Client: My target is a winged helix-turn-helix transcriptional regulator from Segatella copri: MNHDETCKEIVTPNEQIPIGDNQQEIINFIVNSGKTDLKSISKATGLKVSRTRDYLEMLVDKGLIEVDGEYNKKIFKIKEIPNI

My starting antibody Fv is: VH: QVQLTESGPGLVAPSQSLSITCTVSGFHFPADYFHWVRQPPGKGLEWLVVIDLFEEPTYNSALKSRLSISKDNSKSQVFLKMNSLQTDDTAMYYCARSGGQSYWGQGTTLTVSS VL: DIELTQSPATLSVTPGDSVSLSCRASQSMNNFIHWYQQKSHESPRLLIKYGSEKDSGIPSRFSGSGSGTDFTLSINSVETEDFGMYFCQQRYNGSRTFGGGTKLEIK

Here is the predicted structure of the unmutated complex.
């Protein structure tokens, strides 16, 4: 499965696309990859590294993803919230 | 349980430099990232700088020539330095932490007076 | 830089009133906006993150809405503990600028 080469190269960026579309694309990639990092997410989504950082901060702040690792080796994965 | 404590010089003369330390206690997670924000007396909040969870700084563009931020993870400390102080730099200086839950220090007052 | 304009500057209300505070951005921020409360002599407190999500422990009477350039903080049935300053903050394009604030005061 090659996420890097298919849909993103064909799709012209639409300035009207809601921020939620990019959030969901990042979530989908993390779900499919398990643990992954900033560079892999940026490459897979076609987002600039700086924008990818903004979305990752948002997903962390919302409690939707977890961060592991220290310093410049941050790894991201989906946060699962236990049922009561 | 997480606590942020700012410490700084209190009073400085114009043209001098400021160094403020934010000491973070309690649990630390890899997702933490830090901000410095100031508030002149009776006025609103002014963002100074963020050091993001990738340890990349972004500075307020109007102030960036005078600001620097650094972090010492082994001491759980974040540092703010500001050069060429003037009287309108008089303010309460806060550090704040993000990355899940939001935490703010109590702030430390800086007075710039000749 | 993105400029944030908060209106009104001051809002005088009676406890029990419902109110809306406005934050307008000079360019689209999508939902990269936070709302903070600051009571007299206290540090700011995060209320709403990313436009509409309440932070942990925030009362249900607070809600955020809007997207793009126009954002609203709503307080349904203001309580006496709610009086103070309210600030919006943008978090788009790496910067973290604040609006000028709205003072919520007792009528």
């Amino acid at each position: 499965m090659n996420h890097d080469e298919t849909c993103k190269e064909i799709v012209t960026p639409n300035e009207q696309i809601p921020i939620g579309d990019n959030q969901q694309e990042i979530i989908n990639f993390i779900v499919n990859s398990g643990k992954t990092d900033l560079k892999s997410i940026s490459k897979a989504t076609g987002l600039k590294v700086s924008r990818t950082r903004d979305y990752l901060e948002m997903l962390v702040d919302k409690g939707l993803i977890e961060v592991d690792g220290e310093y410049n080796k941050k790894i991201f994965k989906i946060k699962e919230i236990p049922n009561i | 349980q997480v606590q942020l404590t700012e410490s700084g010089p209190g009073l400085v003369a114009p043209s001098q430099s400021l160094s403020i330390t934010c000491t973070v206690s309690g649990f630390h997670f890899p997702a933490d990232y830090f901000h410095w924000v100031r508030q002149p007396p009776g006025k609103g909040l002014e963002w100074l700088v963020v050091i993001d969870l990738f340890e990349e700084p972004t500075y307020n563009s109007a102030l960036k020539s005078r600001l620097s931020i650094s972090k010492d993870n082994s001491k759980s400390q974040v540092f703010l330095k500001m050069n060429s102080l003037q009287t309108d730099d008089t303010a309460m200086y806060y550090c704040a932490r993000s990355g899940g839950q939001s935490y703010w220090g109590q702030g430390t007052t800086l007075t710039v007076s000749s | 830089d993105i400029e944030l304009t908060q209106s009104p500057a001051t809002l005088s209300v009676t406890p029990g009133d419902s109110v809306s505070l406005s934050c307008r951005a000079s360019q689209s921020m999508n939902n990269f906006i936070h709302w903070y409360q600051q009571k007299s002599h206290e540090s700011p407190r995060l209320l709403i993150k990313y436009g509409s999500e309440k932070d942990s422990g925030i009362p249900s009477r607070f809600s955020g809405s809007g997207s793009g350039t126009d954002f609203t903080l709503s307080i349904n049935s203001v309580e006496t503990e709610d009086f103070g300053m309210y600030f919006c903050q943008q978090r788009y394009n790496g910067s973290r600028t604040f609006g000028g604030g709205t003072k919520l005061e007792i009528k």

Where do they meet?

Consultant: Mainly along a helical stretch of the target from S50 to K62, rich in charged side chains. The target also contributes helix residue L38, strand residues V67 and F76, and loop residues G69, Y71 and K74. Numbering is sequential along each chain. All structures and binding effects here are computed, not measured. Each design is compared with the baseline, the best one so far.

Client: If heavy-chain L53Y were the only difference from the start, would binding remain the same?

Consultant: No, it is predicted to decrease. This CDR-H2 leucine rests against target E57 and F76. Tyrosine may be too bulky there, but the mutant has no reliable pose to confirm that.

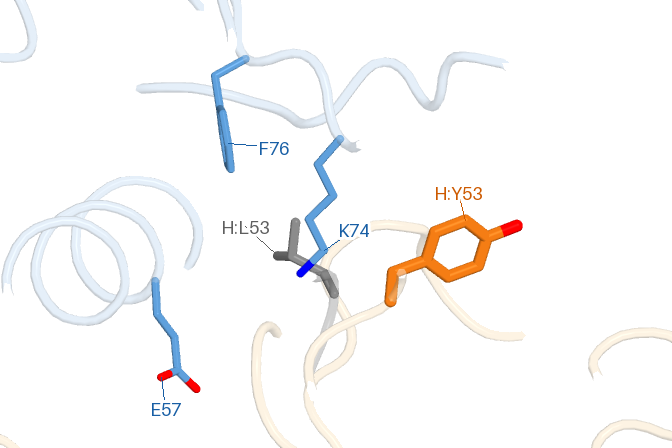
Heavy-chain L53Y beside target E57, K74 and F76, with the old side chain gray, the new one orange and the target's residues blue. In every panel, a dashed line is a polar contact in that particular model; the text follows the consensus of the predictions, so the two can differ.

Client: So if I introduce heavy-chain P30N/light-chain R91F, does binding go down?

Consultant: Yes, it drops sharply in the prediction. The CDR-H1 proline's backbone hydrogen-bonds to target K74, and the CDR-L3 arginine pairs with target D61. Phenylalanine cannot make that salt bridge, but with two mutations and an uncertain pose, I can't assign blame.

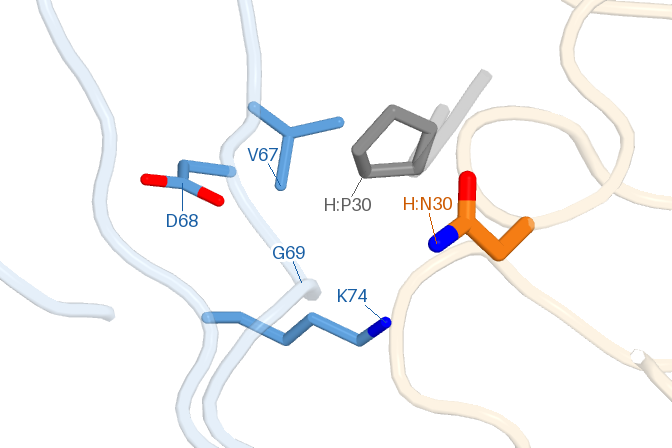
Heavy-chain P30N with target V67, G69 and K74.

Client: Does light-chain Y50N do anything to binding at all?

Consultant: Yes, it is expected to weaken it greatly. This CDR-L2 tyrosine lies against target M58, D61 and K62 and hydrogen-bonds to D61. The mutant can't be placed confidently, but asparagine is probably too small to cover that surface.

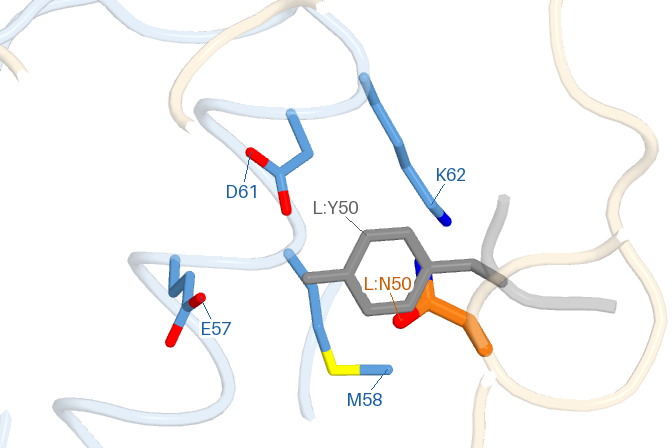
Light-chain Y50N with target M58, D61 and K62.

Client: What is the expected affinity change for light-chain N30E/Y92F?

Consultant: A large increase, making this the baseline. In CDR-L1, N30 has no lasting contact, whereas glutamate forms a salt bridge with target R51 and both hydrogen-bonds to and packs against target Y55. In CDR-L3, phenylalanine gives up tyrosine's hydrogen bond to R51 but still leans on it. The charge pair is a plausible contributor, though the mutations arrive together.

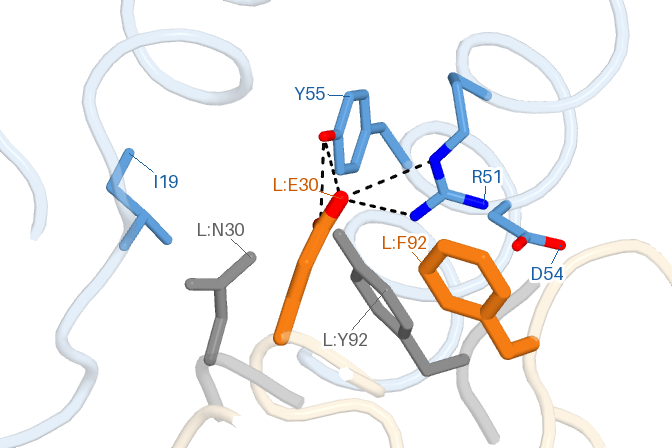
Light-chain N30E/Y92F with target R51, D54 and Y55.

Client: Should I expect heavy-chain E55F/light-chain F92W to boost binding?

Consultant: No, expect a decline. In CDR-H2, a salt bridge to target K74 gives way to ring packing on target Y71. The tryptophan still contacts target R51, but light-chain E30 loses its bridge to that arginine. Either missing charge pair could matter.

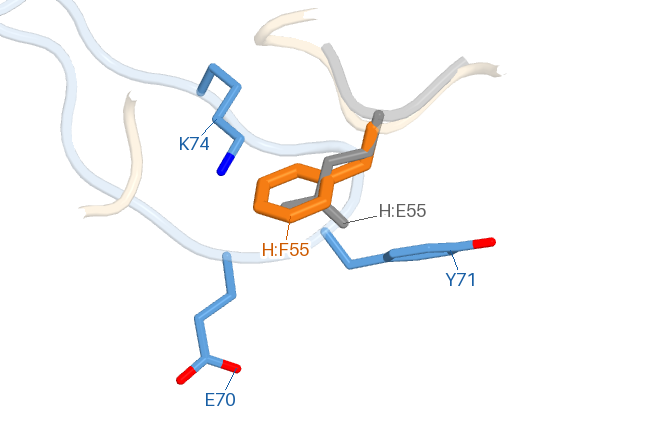
Heavy-chain E55F with target Y71 and K74.

Client: With light-chain Y50F/F92P as the only difference from the baseline, would binding remain the same?

Consultant: No, a steep decrease is predicted. Phenylalanine keeps the packing on target M58, D61 and K62 but lacks the hydroxyl that bonds to D61. Proline abandons target R51 and only grazes target D54, while neighboring light-chain N93 loses its hydrogen bond to R51. Proline may distort the loop, but I can't separate the two effects.

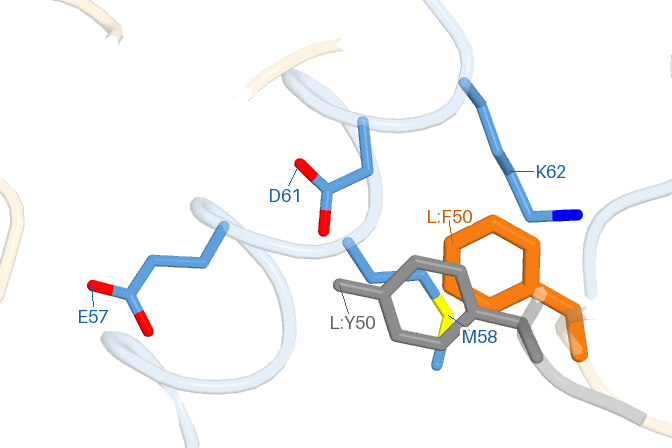
Light-chain Y50F with target M58, D61 and K62.

Client: If I introduce heavy-chain D32E, does binding go down?

Consultant: No, it holds about steady in the prediction, so the baseline stays. Neither acid makes a persistent target contact from this CDR-H1 position, so the extra length seems to matter little.

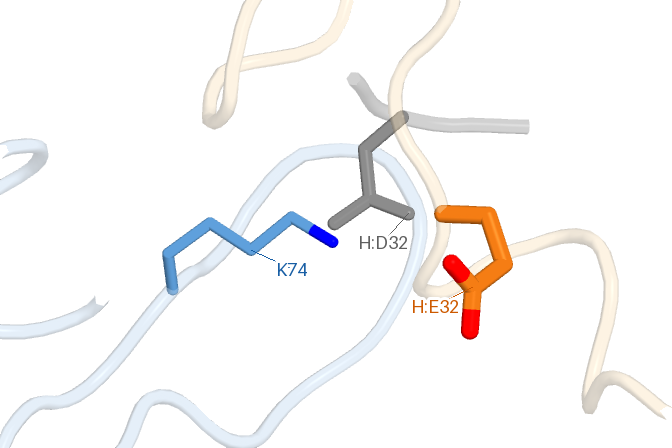
Heavy-chain D32E with target K74.

Client: Does heavy-chain D52G do anything to binding?

Consultant: Not really, it is predicted to be roughly neutral and isn't kept. Glycine drops this CDR-H2 aspartate's salt bridge with target R53, while heavy-chain F54 gains contact with target L56. That packing may compensate. The aspartate also sits near target E57 in the starting complex, so repulsion may offset its attraction.

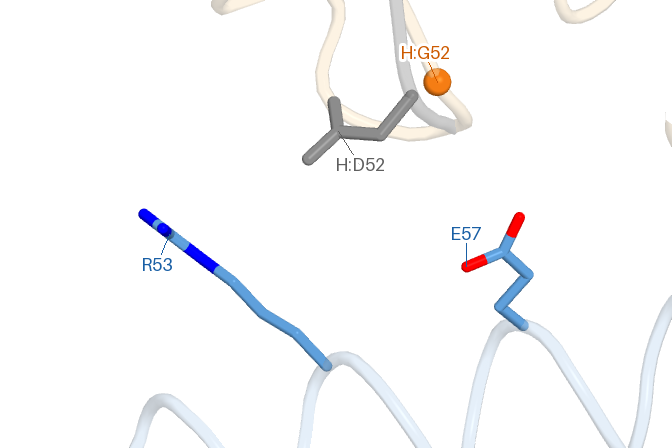
Heavy-chain D52G with target R53 and E57.

Client: What affinity change is expected for light-chain Y50R/S52W?

Consultant: A large decrease. The tyrosine covering target M58, D61 and K62 becomes a flexible, charged arginine, and a CDR-L2 serine with no stable contact becomes bulky. No dependable pose emerges. Losing the ring fits the Y50N result, though tryptophan could also contribute.

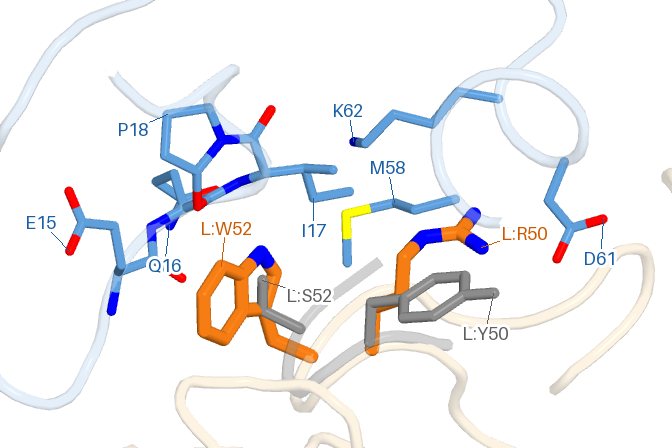
Light-chain Y50R/S52W with target M58, D61 and K62.

Client: Should I expect heavy-chain F54M to boost binding?

Consultant: Yes, a boost is predicted, and this becomes the baseline. Methionine touches the same target residues from CDR-H2 as phenylalanine: L38, R53, K74 and F76. Heavy-chain L53 now reaches target L56, and light-chain N93 hydrogen-bonds to target S50. A flexible hydrophobic side chain may settle into this pocket better than a rigid ring.

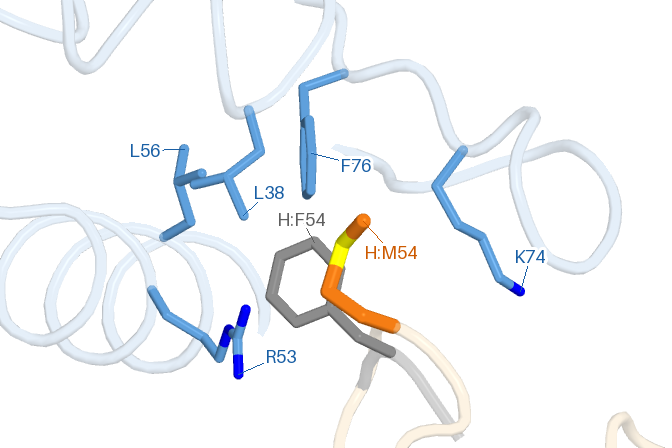
Heavy-chain F54M with target L38, R53, K74 and F76.

Client: If light-chain E30D were the only change, would binding remain the same?

Consultant: No, the computed binding decreases. Aspartate keeps the hydrogen bond to target Y55 but loses the packing against it and the salt bridge to target R51. New contacts elsewhere, from heavy-chain E56 to target Y71 and from light-chain G94 and R96 to target D54, don't make up for it. With the charge unchanged, glutamate's extra reach appears to be what counts.

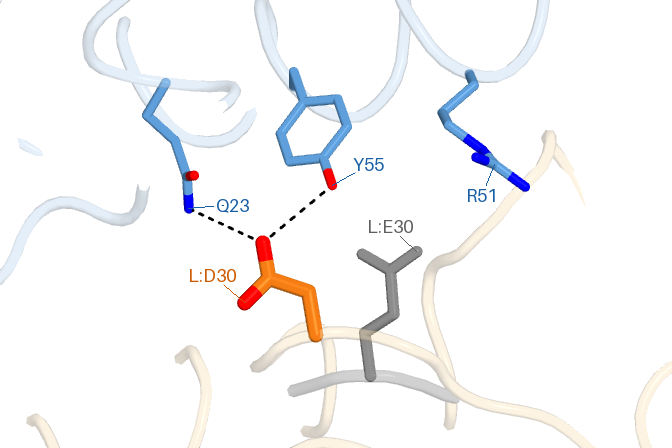
Light-chain E30D with target R51 and Y55.

Client: So if I introduce heavy-chain G99R, does binding go down?

Consultant: No, it is predicted to go up, and the baseline takes it on. This CDR-H3 glycine just brushes target D61, and arginine only skims target V60, D61 and V67, so direct contacts explain little. Elsewhere, heavy-chain Y33 and L53 gain hydrogen bonds to target E57, while heavy-chain E55 leaves target Y71. The benefit may come from how the neighboring loops settle.

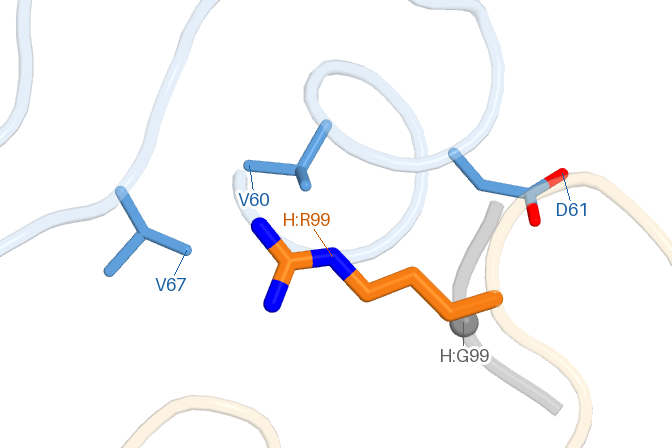
Heavy-chain G99R with target V60, D61 and V67.

Client: Does heavy-chain L53I do anything to binding at all?

Consultant: Not really, the prediction is about neutral, so leucine stays. Isoleucine keeps the backbone hydrogen bond to target E57 and the packing on E57 and F76, while trading target L56 for V60 and V67. Given the tyrosine result, this spot seems to suit a medium-sized aliphatic side chain.

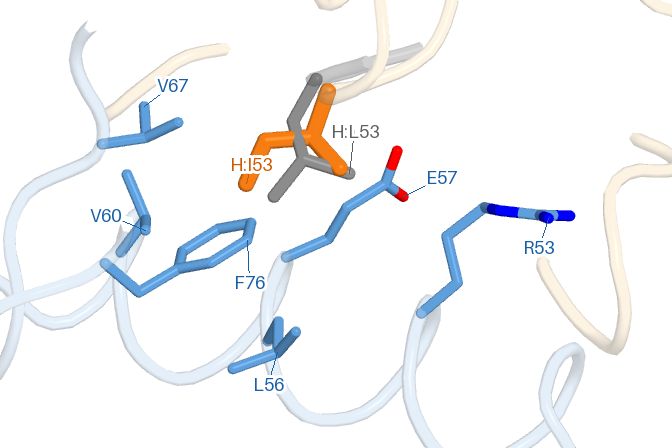
Heavy-chain L53I with target L56, E57, V60, V67 and F76.

Client: What is the expected affinity change for light-chain F32N?

Consultant: A decrease. The CDR-L1 ring packs against target D54, Y55 and M58, whereas asparagine makes only glancing contact with target R51 and M58. Heavy-chain L53 also loses its packing on target L56 and its hydrogen bond to E57. A small polar group probably leaves this helix face poorly covered.

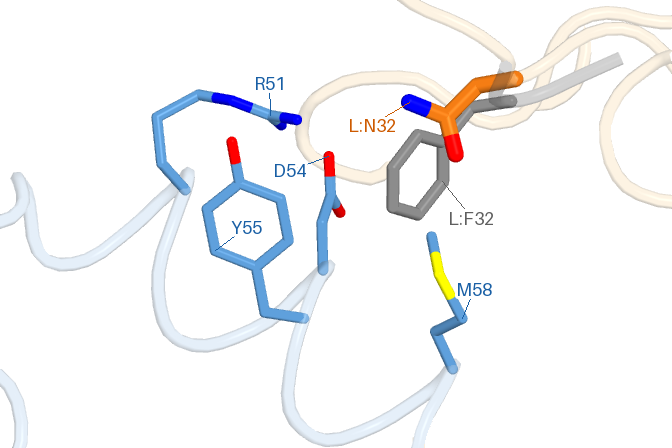
Light-chain F32N with target D54, Y55 and M58.

Client: Should I expect heavy-chain E55Q to boost binding?

Consultant: No, expect a decline. Glutamate packs against target K74 and forms a salt bridge with it, while glutamine hardly reaches it. Heavy-chain Y33 also loses its hydrogen bond to the backbone of target E57. The two side chains are similar in size, which points to the charge and fits the earlier design containing E55F.

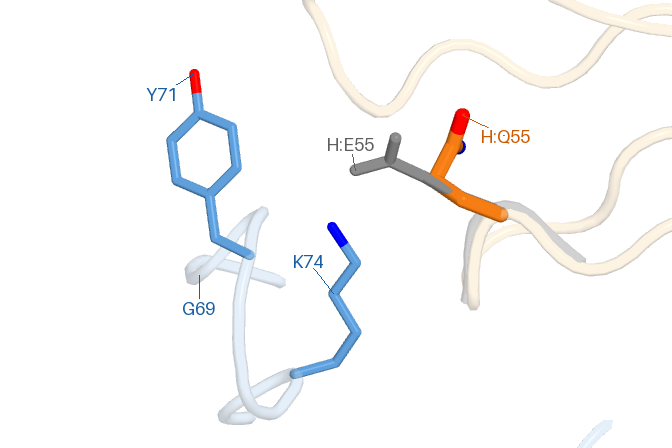
Heavy-chain E55Q with target Y71 and K74.

Client: Which design is best overall?

Consultant: The one combining heavy-chain F54M/G99R with light-chain N30E/Y92F. It is predicted to bind far better than the start, with a confidently modelled interface: VH: QVQLTESGPGLVAPSQSLSITCTVSGFHFPADYFHWVRQPPGKGLEWLVVIDLMEEPTYNSALKSRLSISKDNSKSQVFLKMNSLQTDDTAMYYCARSRGQSYWGQGTTLTVSS VL: DIELTQSPATLSVTPGDSVSLSCRASQSMENFIHWYQQKSHESPRLLIKYGSEKDSGIPSRFSGSGSGTDFTLSINSVETEDFGMYFCQQRFNGSRTFGGGTKLEIK

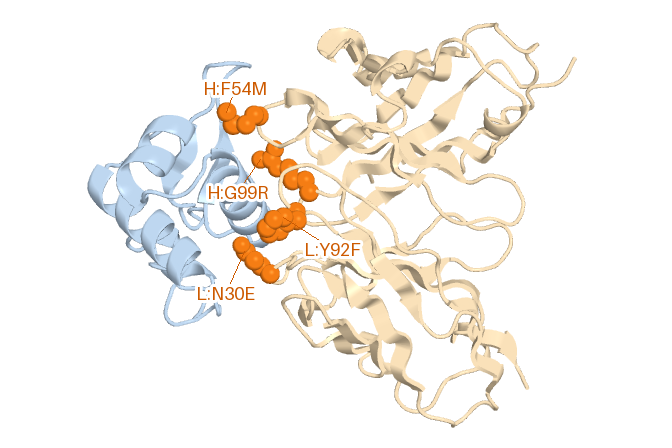
The whole final complex, with the target pale blue, the binder pale orange and the side chains that differ from the start as orange spheres.

Client: What does this target want from a binder?

Consultant: The predictions favor well-placed charges around close packing. Glutamate suits light-chain 30, facing target R51 and Y55, and heavy-chain 55, facing target K74. The final model also pairs heavy-chain E56 with target R53, and light-chain R96, K49 and E53 with target E57, D61 and K62 respectively, though no design changes those antibody residues.

For packing, they favor aromatic rings at light-chain 32 and 50 around target M58, and leucine or isoleucine at heavy-chain 53 and methionine at heavy-chain 54 against target F76. Arginine is preferred to glycine at heavy-chain 99, perhaps indirectly. Light-chain F92 rests on target R51, though its own contribution is never isolated. Heavy-chain 32 and 52 tolerate the mutations tried.

The predictions argue against shortening light-chain E30, neutralizing heavy-chain E55, putting tyrosine at heavy-chain 53, or replacing the rings at light-chain 32 and 50 with small polar side chains.